# Reading an antibody interface on a folate-pathway enzyme

The target is 2-amino-4-hydroxy-6-hydroxymethyldihydropteridine pyrophosphokinase from Hallella bergensis, an enzyme of folate biosynthesis. The sequence shown may be one domain of it.

Target sequence: MNKYSVILCLGSNVDQADHIDYARRILSERFDNVRLTRNLWTEPVGPSPARYLNCLAAFDTKLSYSDLNSMLKGIEREMGRNAEDKAEHLVKIDIDILKYDHTPYHLQDWERSYVKQLMKEIRGNYNS

The binder is an antibody Fv, a heavy-chain variable domain paired with a light-chain one. Residues are numbered sequentially along each chain as shown, not by an antibody scheme.

Starting design: VH: EVHLLESGGNLVQPGGSLRLSCAASGFTFSKYEMSWVRQAPGKGLEWVSGVNGSGGSTDYADAVKGRFTITRDNSKNTLYLQMNSLRAEDTAIYYCAKHVQDPQTDAFDSWGQGTLVTVSS VL: DIQMTQSPSSLSASVGDRVTITCQASQDNMDWLAWYQQKPGKAPELRIYDADNLHTGVPSRFSGSGSGTDFTFTISSLQPEDIATYYCQQSFELPFTFGPGTKVDIK

Computed backbone of the complex, before any changes:
Amino acid sequence: MNKYSVILCLGSNVDQADHIDYARRILSERFDNVRLTRNLWTEPVGPSPARYLNCLAAFDTKLSYSDLNSMLKGIEREMGRNAEDKAEHLVKIDIDILKYDHTPYHLQDWERSYVKQLMKEIRGNYNS
Amino acid sequence: EVHLLESGGNLVQPGGSLRLSCAASGFTFSKYEMSWVRQAPGKGLEWVSGVNGSGGSTDYADAVKGRFTITRDNSKNTLYLQMNSLRAEDTAIYYCAKHVQDPQTDAFDSWGQGTLVTVSS
Amino acid sequence: DIQMTQSPSSLSASVGDRVTITCQASQDNMDWLAWYQQKPGKAPELRIYDADNLHTGVPSRFSGSGSGTDFTFTISSLQPEDIATYYCQQSFELPFTFGPGTKVDIK
Repeated sequence: MNKYSVILCLGSNVDQADHIDYARRILSERFDNVRLTRNLWTEPVGPSPARYLNCLAAFDTKLSYSDLNSMLKGIEREMGRNAEDKAEHLVKIDIDILKYDHTPYHLQDWERSYVKQLMKEIRGNYNS
Repeated sequence: EVHLLESGGNLVQPGGSLRLSCAASGFTFSKYEMSWVRQAPGKGLEWVSGVNGSGGSTDYADAVKGRFTITRDNSKNTLYLQMNSLRAEDTAIYYCAKHVQDPQTDAFDSWGQGTLVTVSS
Repeated sequence: DIQMTQSPSSLSASVGDRVTITCQASQDNMDWLAWYQQKPGKAPELRIYDADNLHTGVPSRFSGSGSGTDFTFTISSLQPEDIATYYCQQSFELPFTFGPGTKVDIK
């Protein structure tokens, strides 16, 4: 059975712990064997009025990039993403694909210290 | 014990074709991504092509795109490389390589002994 | 494409010496890096994966370190059976690319 390796980045700057916890639970329900990092606070970036709480998730999926991205966008909408929040620079949840199969995305994010710190928690677990 | 055995290497003229095979045993073949890696005489290693466990996703190095086709037959535990429009620079030992099971690692933990392809007039 | 370079291209050392080989990537590849040993006339063999993890069954005198663009492979006490060419390989993105190799000999 064909599966694709995925690494996601989750972030929230409003009711951060509750939103991150909810998104972590949804991912664990929808995908098998999801590995999750601890949560890590980062200082506001750009116009954000508050700090972000972040984590990474890793799992395998049969979904194409397009279908996975659509599902993740659906989770963001289910959690209440709206135009009023966007105008206030509030992010209930962002879920970004950092790597899908052999292709990395959001290359600027890979340079950020919190991504480097958390990446060690979900990688290197090889056993053959 | 993982075992990979390549065959089909031969002497061919430029513009010719060859089909390489790699017989696999000692692991559940369909669970693992497989690659072809080549080594020109006296030179280093070059990744050529890869295919995921089901055979549904393939990737190629630019130097071989459009000329080489990787396939697998999971019912026969066999990996193939169809090589068309061969050029002198394709002369190499071709290795069959098994990826580690953890796809976030993407290292090659088992290799065959290789099969020699020589492209010469 | 991520270009990999290695240094030195060759070296000779005595049995028991510490040997160090370096590998540099043209772009940050985190720790998606492996090291292979290829003995003369043989296929390559995996020694290190994810920059610093020892592959199963590999002697503890082998080690790796580094992250990002600069990586090091070390043999703490060179043995005669370690005569080989050593290659690094990045797997952060396609195409997977190898360094040009470092030939290690015993003097």

The site on the target mixes several surfaces. The N-terminal stretch, Met1 to Ile7, runs along one part. Helical residues Leu107, Trp110, Glu111, Lys116, Met119, Ile122 and Arg123 form another. Lys99, Asp101, His102 and Pro104 lie in or near a loop, and Tyr126 sits close to the C-terminus. The site therefore offers greasy and aromatic patches beside both positive and negative charges.

Nothing here was measured at the bench: structures and effects alike are computed predictions, and whether any design really binds is unknown. Each trial changes the parent, meaning the best design so far.

## Trial 1: light-chain Phe96Gly

Does the light-chain Phe96Gly variant enhance binding of the binder to the target?

Prediction: No, it reduces binding, and by a large margin. The parent stays as it is.

Light-chain Phe96 sits in CDR-L3, where its ring packs against the target's His102. Glycine has no side chain to put there, and the model cannot place the variant with confidence, so its new contacts cannot be read. The likely reason for the loss is the missing aromatic bulk.

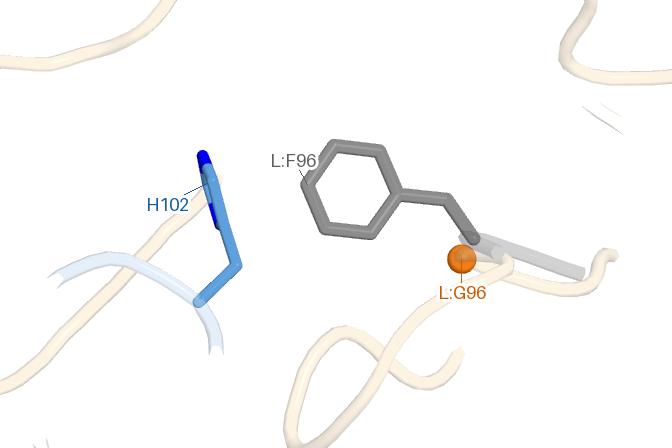
Light-chain Phe96Gly beside the target's His102, with the old side chain in gray, the new residue in orange and the target in blue. Only one of the repeated predictions is pictured each time, with dashes for its possible hydrogen bonds; the text follows the consensus of the predictions, so the two can differ.

## Trial 2: heavy-chain Asp102Asn + light-chain Glu93Gln

Is heavy-chain Asp102Asn + light-chain Glu93Gln a gain-of-affinity combination?

Prediction: Yes, affinity improves. This variant becomes the parent.

Heavy-chain Asp102, in CDR-H3, makes only slight contact with the target's Arg35 and Tyr126; Asn102 packs against Tyr126. Its neighbors Gln101 and Pro103 also gain contacts with Tyr126, including a hydrogen bond from the Gln101 backbone. Light-chain residue 93, in CDR-L3, packs against the target's Pro104 before and after. Each replacement swaps an acid for its neutral amide, which may suit these spots better, but the two came together and the credit cannot be divided.

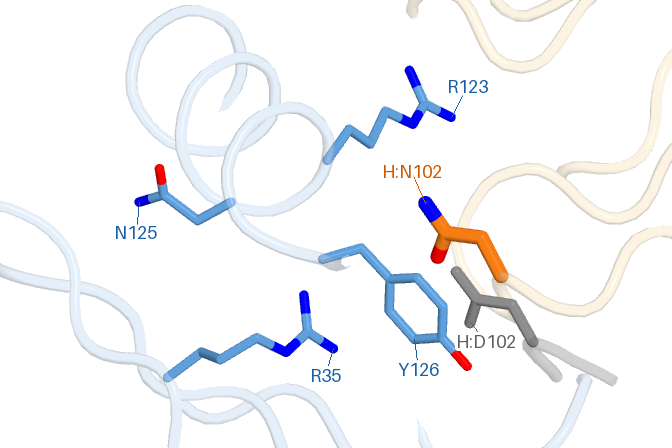
Heavy-chain Asp102Asn near the target's Arg35, Arg123, Asn125 and Tyr126.

## Trial 3: heavy-chain Gln104Asp

Say what heavy-chain Gln104Asp does to the interaction with the target.

Prediction: It loosens the interaction severely. The parent is kept.

Heavy-chain Gln104 lies in CDR-H3. It hydrogen-bonds to the target's Ser5 and Arg35, packs on Ile7, Met119 and Ile122, and makes a backbone hydrogen bond to Arg123. Asp104 keeps only faint contact with Met119, Ile122 and Arg123. Aspartate is shorter, so it probably cannot fill the same space; its negative charge does not win back the contact with Arg35.

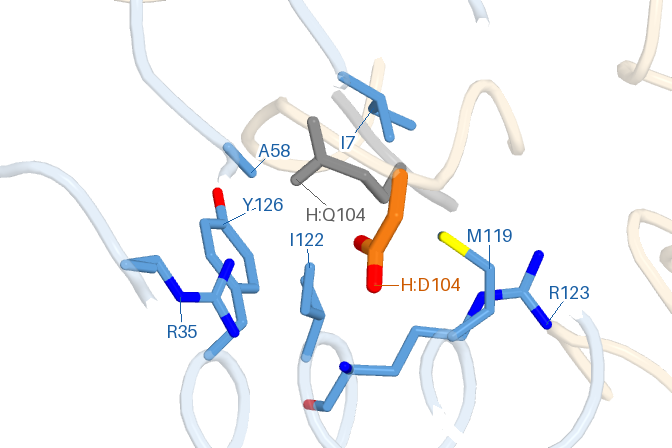
Heavy-chain Gln104Asp among the target's Ile7, Arg35, Ala58, Met119, Ile122, Arg123 and Tyr126.

## Trial 4: heavy-chain Asn52Glu

Does the heavy-chain Asn52Glu variant enhance binding of the binder to the target?

Prediction: No, it reduces binding by a large margin. The parent is unchanged.

Heavy-chain Asn52, in CDR-H2, hydrogen-bonds to the target's Asn2. Glu52 only grazes Asn2 and Lys3, and forms no salt bridge with that lysine. Contacts in CDR-H3 go too: Gln101 loses Tyr126, and Gln104 loses its hydrogen bond to Ser5. A longer, charged side chain may simply fit poorly where a compact amide sat.

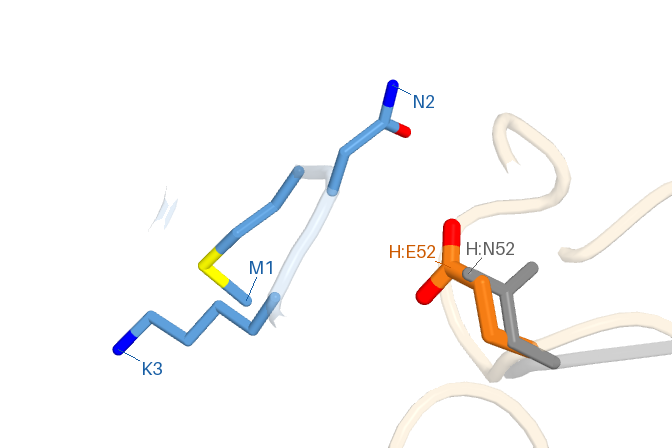
Heavy-chain Asn52Glu near the target's Met1, Asn2 and Lys3.

## Trial 5: light-chain Phe92Glu

Is light-chain Phe92Glu a gain-of-affinity substitution?

Prediction: No, it reduces affinity, and the drop is large. The parent stays.

Light-chain Phe92, in CDR-L3, packs on the target's Pro104, Leu107 and Trp110, while its backbone hydrogen-bonds to Lys99. The variant has no reliably modelled position, so what Glu92 touches is unknown. The probable problem is a charged side chain replacing an aromatic one against a largely apolar surface.

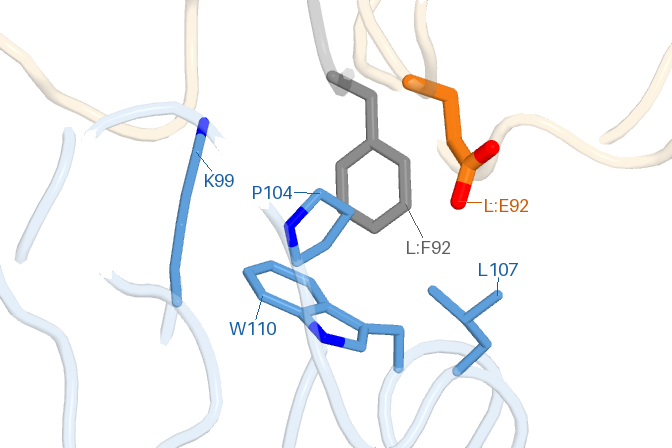
Light-chain Phe92Glu beside the target's Lys99, Pro104, Leu107 and Trp110.

## Trial 6: light-chain Met30Leu

Say what light-chain Met30Leu does to the interaction with the target.

Prediction: It loosens the interaction. The parent carries on.

Light-chain Met30, in CDR-L1, packs on the target's Trp110 and Glu111. Leu30 still packs on Trp110 but meets Lys116 instead of Glu111. Further away, heavy-chain Ser54 loses a hydrogen bond to Asn2, and heavy-chain Gln104 loses its packing on Ile122. Both side chains at position 30 are apolar, and these contacts do not clearly explain the result; a difference in shape is only a possibility.

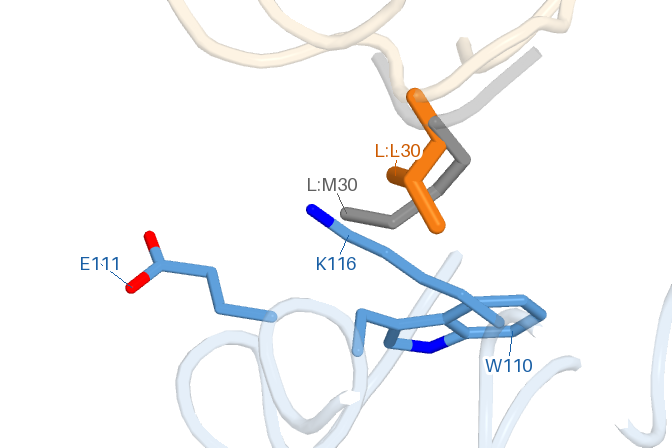
Light-chain Met30Leu near the target's Trp110, Glu111 and Lys116.

## Trial 7: heavy-chain Asp59Lys

Does the heavy-chain Asp59Lys variant enhance binding of the binder to the target?

Prediction: Yes, it enhances binding. The variant becomes the new parent.

Heavy-chain Asp59, in CDR-H2, sits close to the target's Asp101, two negative charges facing each other. Lys59 forms a salt bridge with that same Asp101. Turning repulsion into attraction is the likely source of the gain.

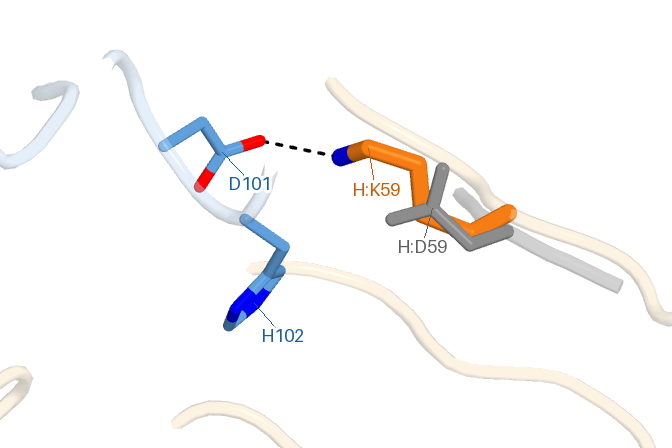
Heavy-chain Asp59Lys near the target's Asp101 and His102.

## Trial 8: light-chain Leu94Thr

Is light-chain Leu94Thr a gain-of-affinity substitution?

Prediction: No, it reduces affinity. The parent remains in place.

Light-chain Leu94, in CDR-L3, packs on the target's His102. Thr94 still does, and adds a hydrogen bond between its backbone and that of His102. Heavy-chain Ser57 also gains a hydrogen bond to Asp101, while light-chain Phe92 loses its packing on Lys99. The new hydrogen bonds evidently do not compensate in the prediction, perhaps because threonine offers less apolar surface than leucine.

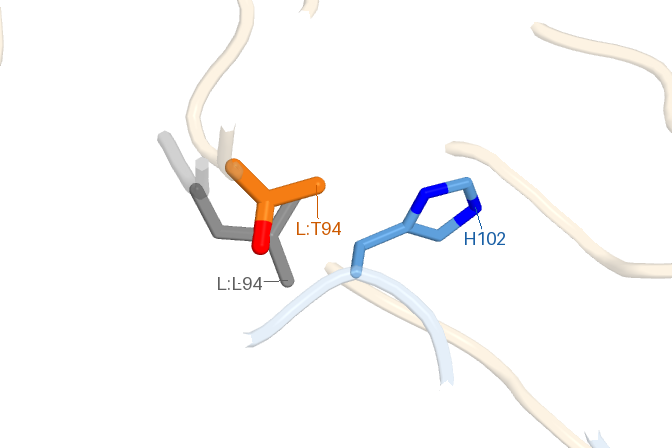
Light-chain Leu94Thr beside the target's His102.

## Trial 9: light-chain Met30Lys

Say what light-chain Met30Lys does to the interaction with the target.

Prediction: It loosens the interaction greatly. The parent is retained.

In this parent, light-chain Met30 packs on the target's Trp110 and Glu111 and makes a backbone hydrogen bond to Arg123. Lys30 keeps Trp110 and gains a salt bridge with Glu111, but the backbone bond goes. Nearby, light-chain Asp28 gives up its salt bridge with Lys116 and ends up near Glu111, a like charge, although light-chain Asp31 picks up Lys120. Heavy-chain Tyr126 contacts are not at issue here; instead, heavy-chain Gln104 loses Met119 and Ile122. One new salt bridge seems a poor trade for an apolar side chain and the contacts around it.

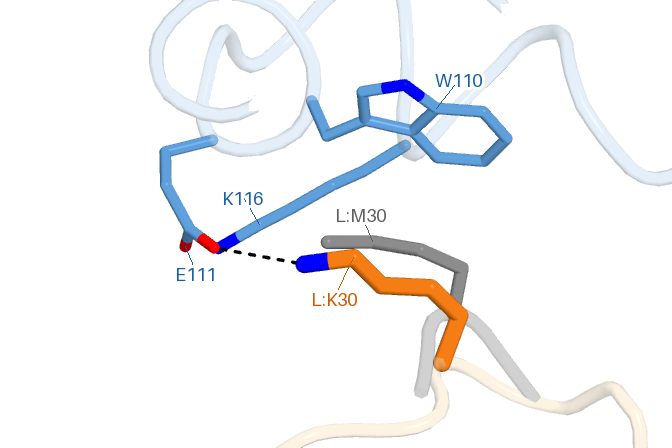
Light-chain Met30Lys near the target's Trp110, Glu111 and Lys116.

## Trial 10: light-chain Phe92Glu, on the later parent

Does the light-chain Phe92Glu variant enhance binding now that the parent carries heavy-chain Lys59?

Prediction: No, it reduces binding, again by a large margin. The parent does not change.

Light-chain Phe92 here packs on the target's Lys99, Pro104, Leu107 and Trp110, with its backbone hydrogen bond to Lys99 intact. Once more the variant cannot be placed confidently. Glutamate could in principle attract Lys99, yet the same inference holds as before: a charge suits this mostly apolar surface badly.

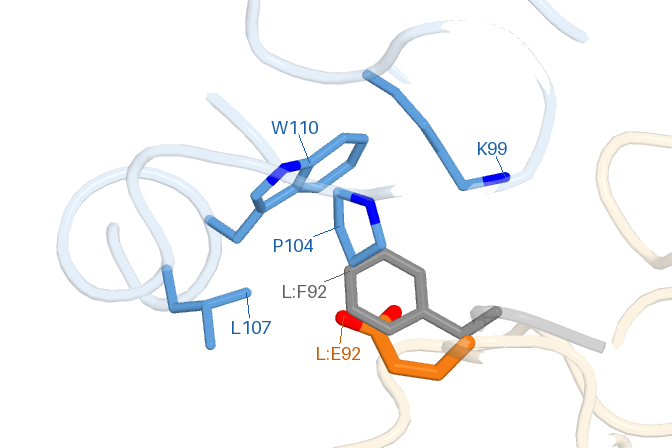
Light-chain Phe92Glu, laid onto the earlier design's pose, with the target's Lys99, Pro104, Leu107 and Trp110.

## Trial 11: heavy-chain Gln104Tyr

Is heavy-chain Gln104Tyr a gain-of-affinity substitution?

Prediction: Yes, affinity improves. This variant takes over as the parent.

Heavy-chain Gln104 hydrogen-bonds to the target's Ser5 and Arg35, packs on Met119 and Ile122, and makes a backbone hydrogen bond to Arg123. Tyr104 gives up Ser5 but keeps the bonds to Arg35 and Arg123, and its packing now spans Ile7, Ala58, Met119, Ile122 and Tyr126. The gain probably comes from a larger aromatic side chain that covers more apolar surface and still has a polar group.

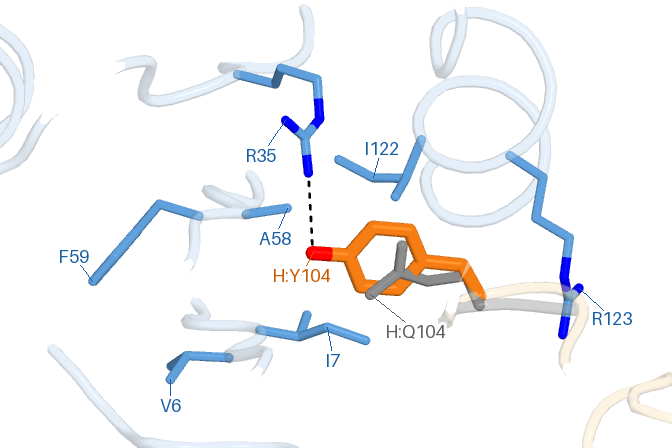
Heavy-chain Gln104Tyr among the target's Val6, Ile7, Arg35, Ala58, Phe59, Ile122 and Arg123.

## Trial 12: light-chain Asp31Gln + light-chain Trp32Asp

Say what light-chain Asp31Gln + light-chain Trp32Asp does to the interaction with the target.

Prediction: It loosens the interaction greatly. The parent holds its place.

Both residues are in CDR-L1. Light-chain Asp31 has only slight contact with the target's Arg123, and Gln31 is little different. Light-chain Trp32 packs on Ile7, Lys99, Met119 and Arg123; Asp32 replaces all that with a salt bridge to Arg123. Meanwhile light-chain Asp50 loses its own salt bridge with Arg123, and the backbone hydrogen bonds from light-chain Met30 and heavy-chain Tyr104 to Arg123 disappear. Loss of the large aromatic side chain is a plausible cause, but the pair was not separated.

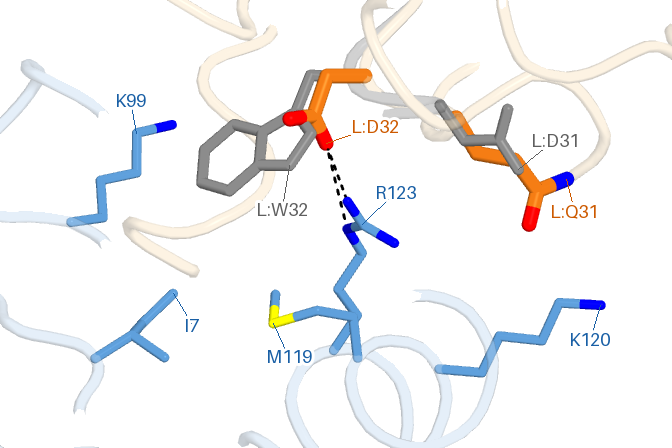
Light-chain Asp31Gln and Trp32Asp near the target's Ile7, Lys99, Met119, Lys120 and Arg123.

## Trial 13: light-chain Phe92Leu + light-chain Phe96Gln

Does the light-chain Phe92Leu + light-chain Phe96Gln variant enhance binding of the binder to the target?

Prediction: No, it reduces binding by a large margin. The parent stands.

Leu92 keeps the backbone hydrogen bond to the target's Lys99 and the packing on Lys99 and Pro104, but loses Leu107 and Trp110. Gln96 has no lasting contact with the target, whereas Phe96 packs on His102. Both changes remove an aromatic ring, which may be the common weakness, though their separate shares are unknown.

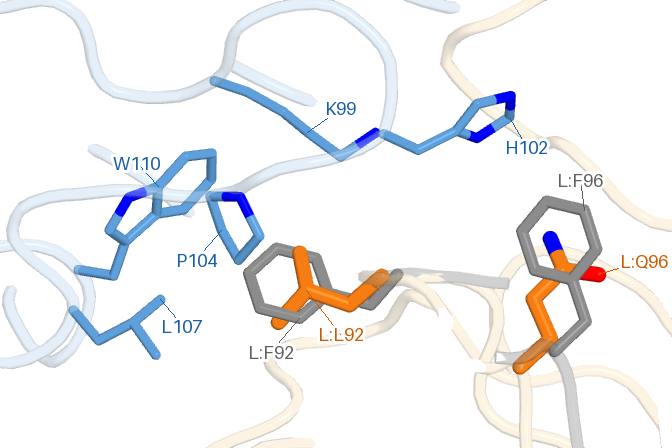
Light-chain Phe92Leu and Phe96Gln near the target's Lys99, His102, Pro104, Leu107 and Trp110.

## Trial 14: heavy-chain Ser54Glu + light-chain Asp28Ile

Is heavy-chain Ser54Glu + light-chain Asp28Ile a gain-of-affinity combination?

Prediction: No, affinity is about unchanged. The parent is kept.

Heavy-chain Ser54, in CDR-H2, packs on the target's Met1 and hydrogen-bonds to the Met1 backbone and to Asn2; Glu54 only packs on Asn2. Light-chain Asp28, in CDR-L1, has a salt bridge with Lys116, while Ile28 packs on Glu111. Heavy-chain Tyr104 also gains packing on Ser5. The contacts do not explain why the total stays level, and opposing effects could be hidden in the pair.

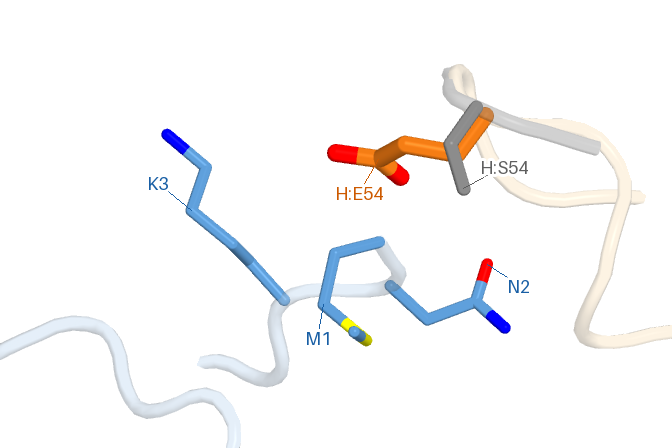
Heavy-chain Ser54Glu near the target's Met1, Asn2 and Lys3.

## The final design

The best design overall is the parent from trial 11. It carries heavy-chain Asp59Lys, Asp102Asn and Gln104Tyr with light-chain Glu93Gln, and it is predicted to bind far better than the start, with a confidently modelled interface.

Final design: VH: EVHLLESGGNLVQPGGSLRLSCAASGFTFSKYEMSWVRQAPGKGLEWVSGVNGSGGSTKYADAVKGRFTITRDNSKNTLYLQMNSLRAEDTAIYYCAKHVQNPYTDAFDSWGQGTLVTVSS VL: DIQMTQSPSSLSASVGDRVTITCQASQDNMDWLAWYQQKPGKAPELRIYDADNLHTGVPSRFSGSGSGTDFTFTISSLQPEDIATYYCQQSFQLPFTFGPGTKVDIK

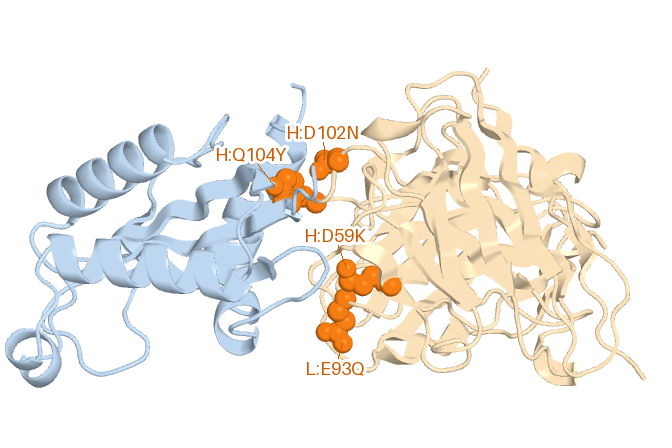
The whole final complex, with the target in pale blue, the binder in pale orange and the side chains that differ from the start as orange spheres.

## What this target wants from a binder

The predictions favor a broad, mostly apolar core with charges matched around it. At heavy-chain position 104, they favor a large aromatic side chain with a polar group, which packs across Ile7, Ala58, Met119, Ile122 and Tyr126 while reaching Arg35; a short acid does badly. Light-chain position 92 favors phenylalanine against Pro104, Leu107 and Trp110, and glutamate fails there on both parents. Phenylalanine also looks best at light-chain 96, facing His102, since glycine is strongly disfavored. The leucine at 92 and the glutamine at 96 were tried only together, so their evidence is shared. Light-chain Trp32 probably matters for the same reason, though it too was tested only in a pair.

Light-chain position 30 favors methionine over both leucine and lysine, and position 94 favors leucine over threonine. In the heavy chain, position 59 wants a positive charge opposite Asp101, and position 52 prefers asparagine to glutamate. Neutral amides at heavy-chain 102 and light-chain 93 are favored as a pair. Heavy-chain 54 and light-chain 28 remain open questions.

What to avoid, then, is placing a charge against the apolar patches, trimming the aromatic side chains, or setting like charges face to face. A new salt bridge or hydrogen bond is not enough by itself: in these predictions, several variants gain one and still lose affinity.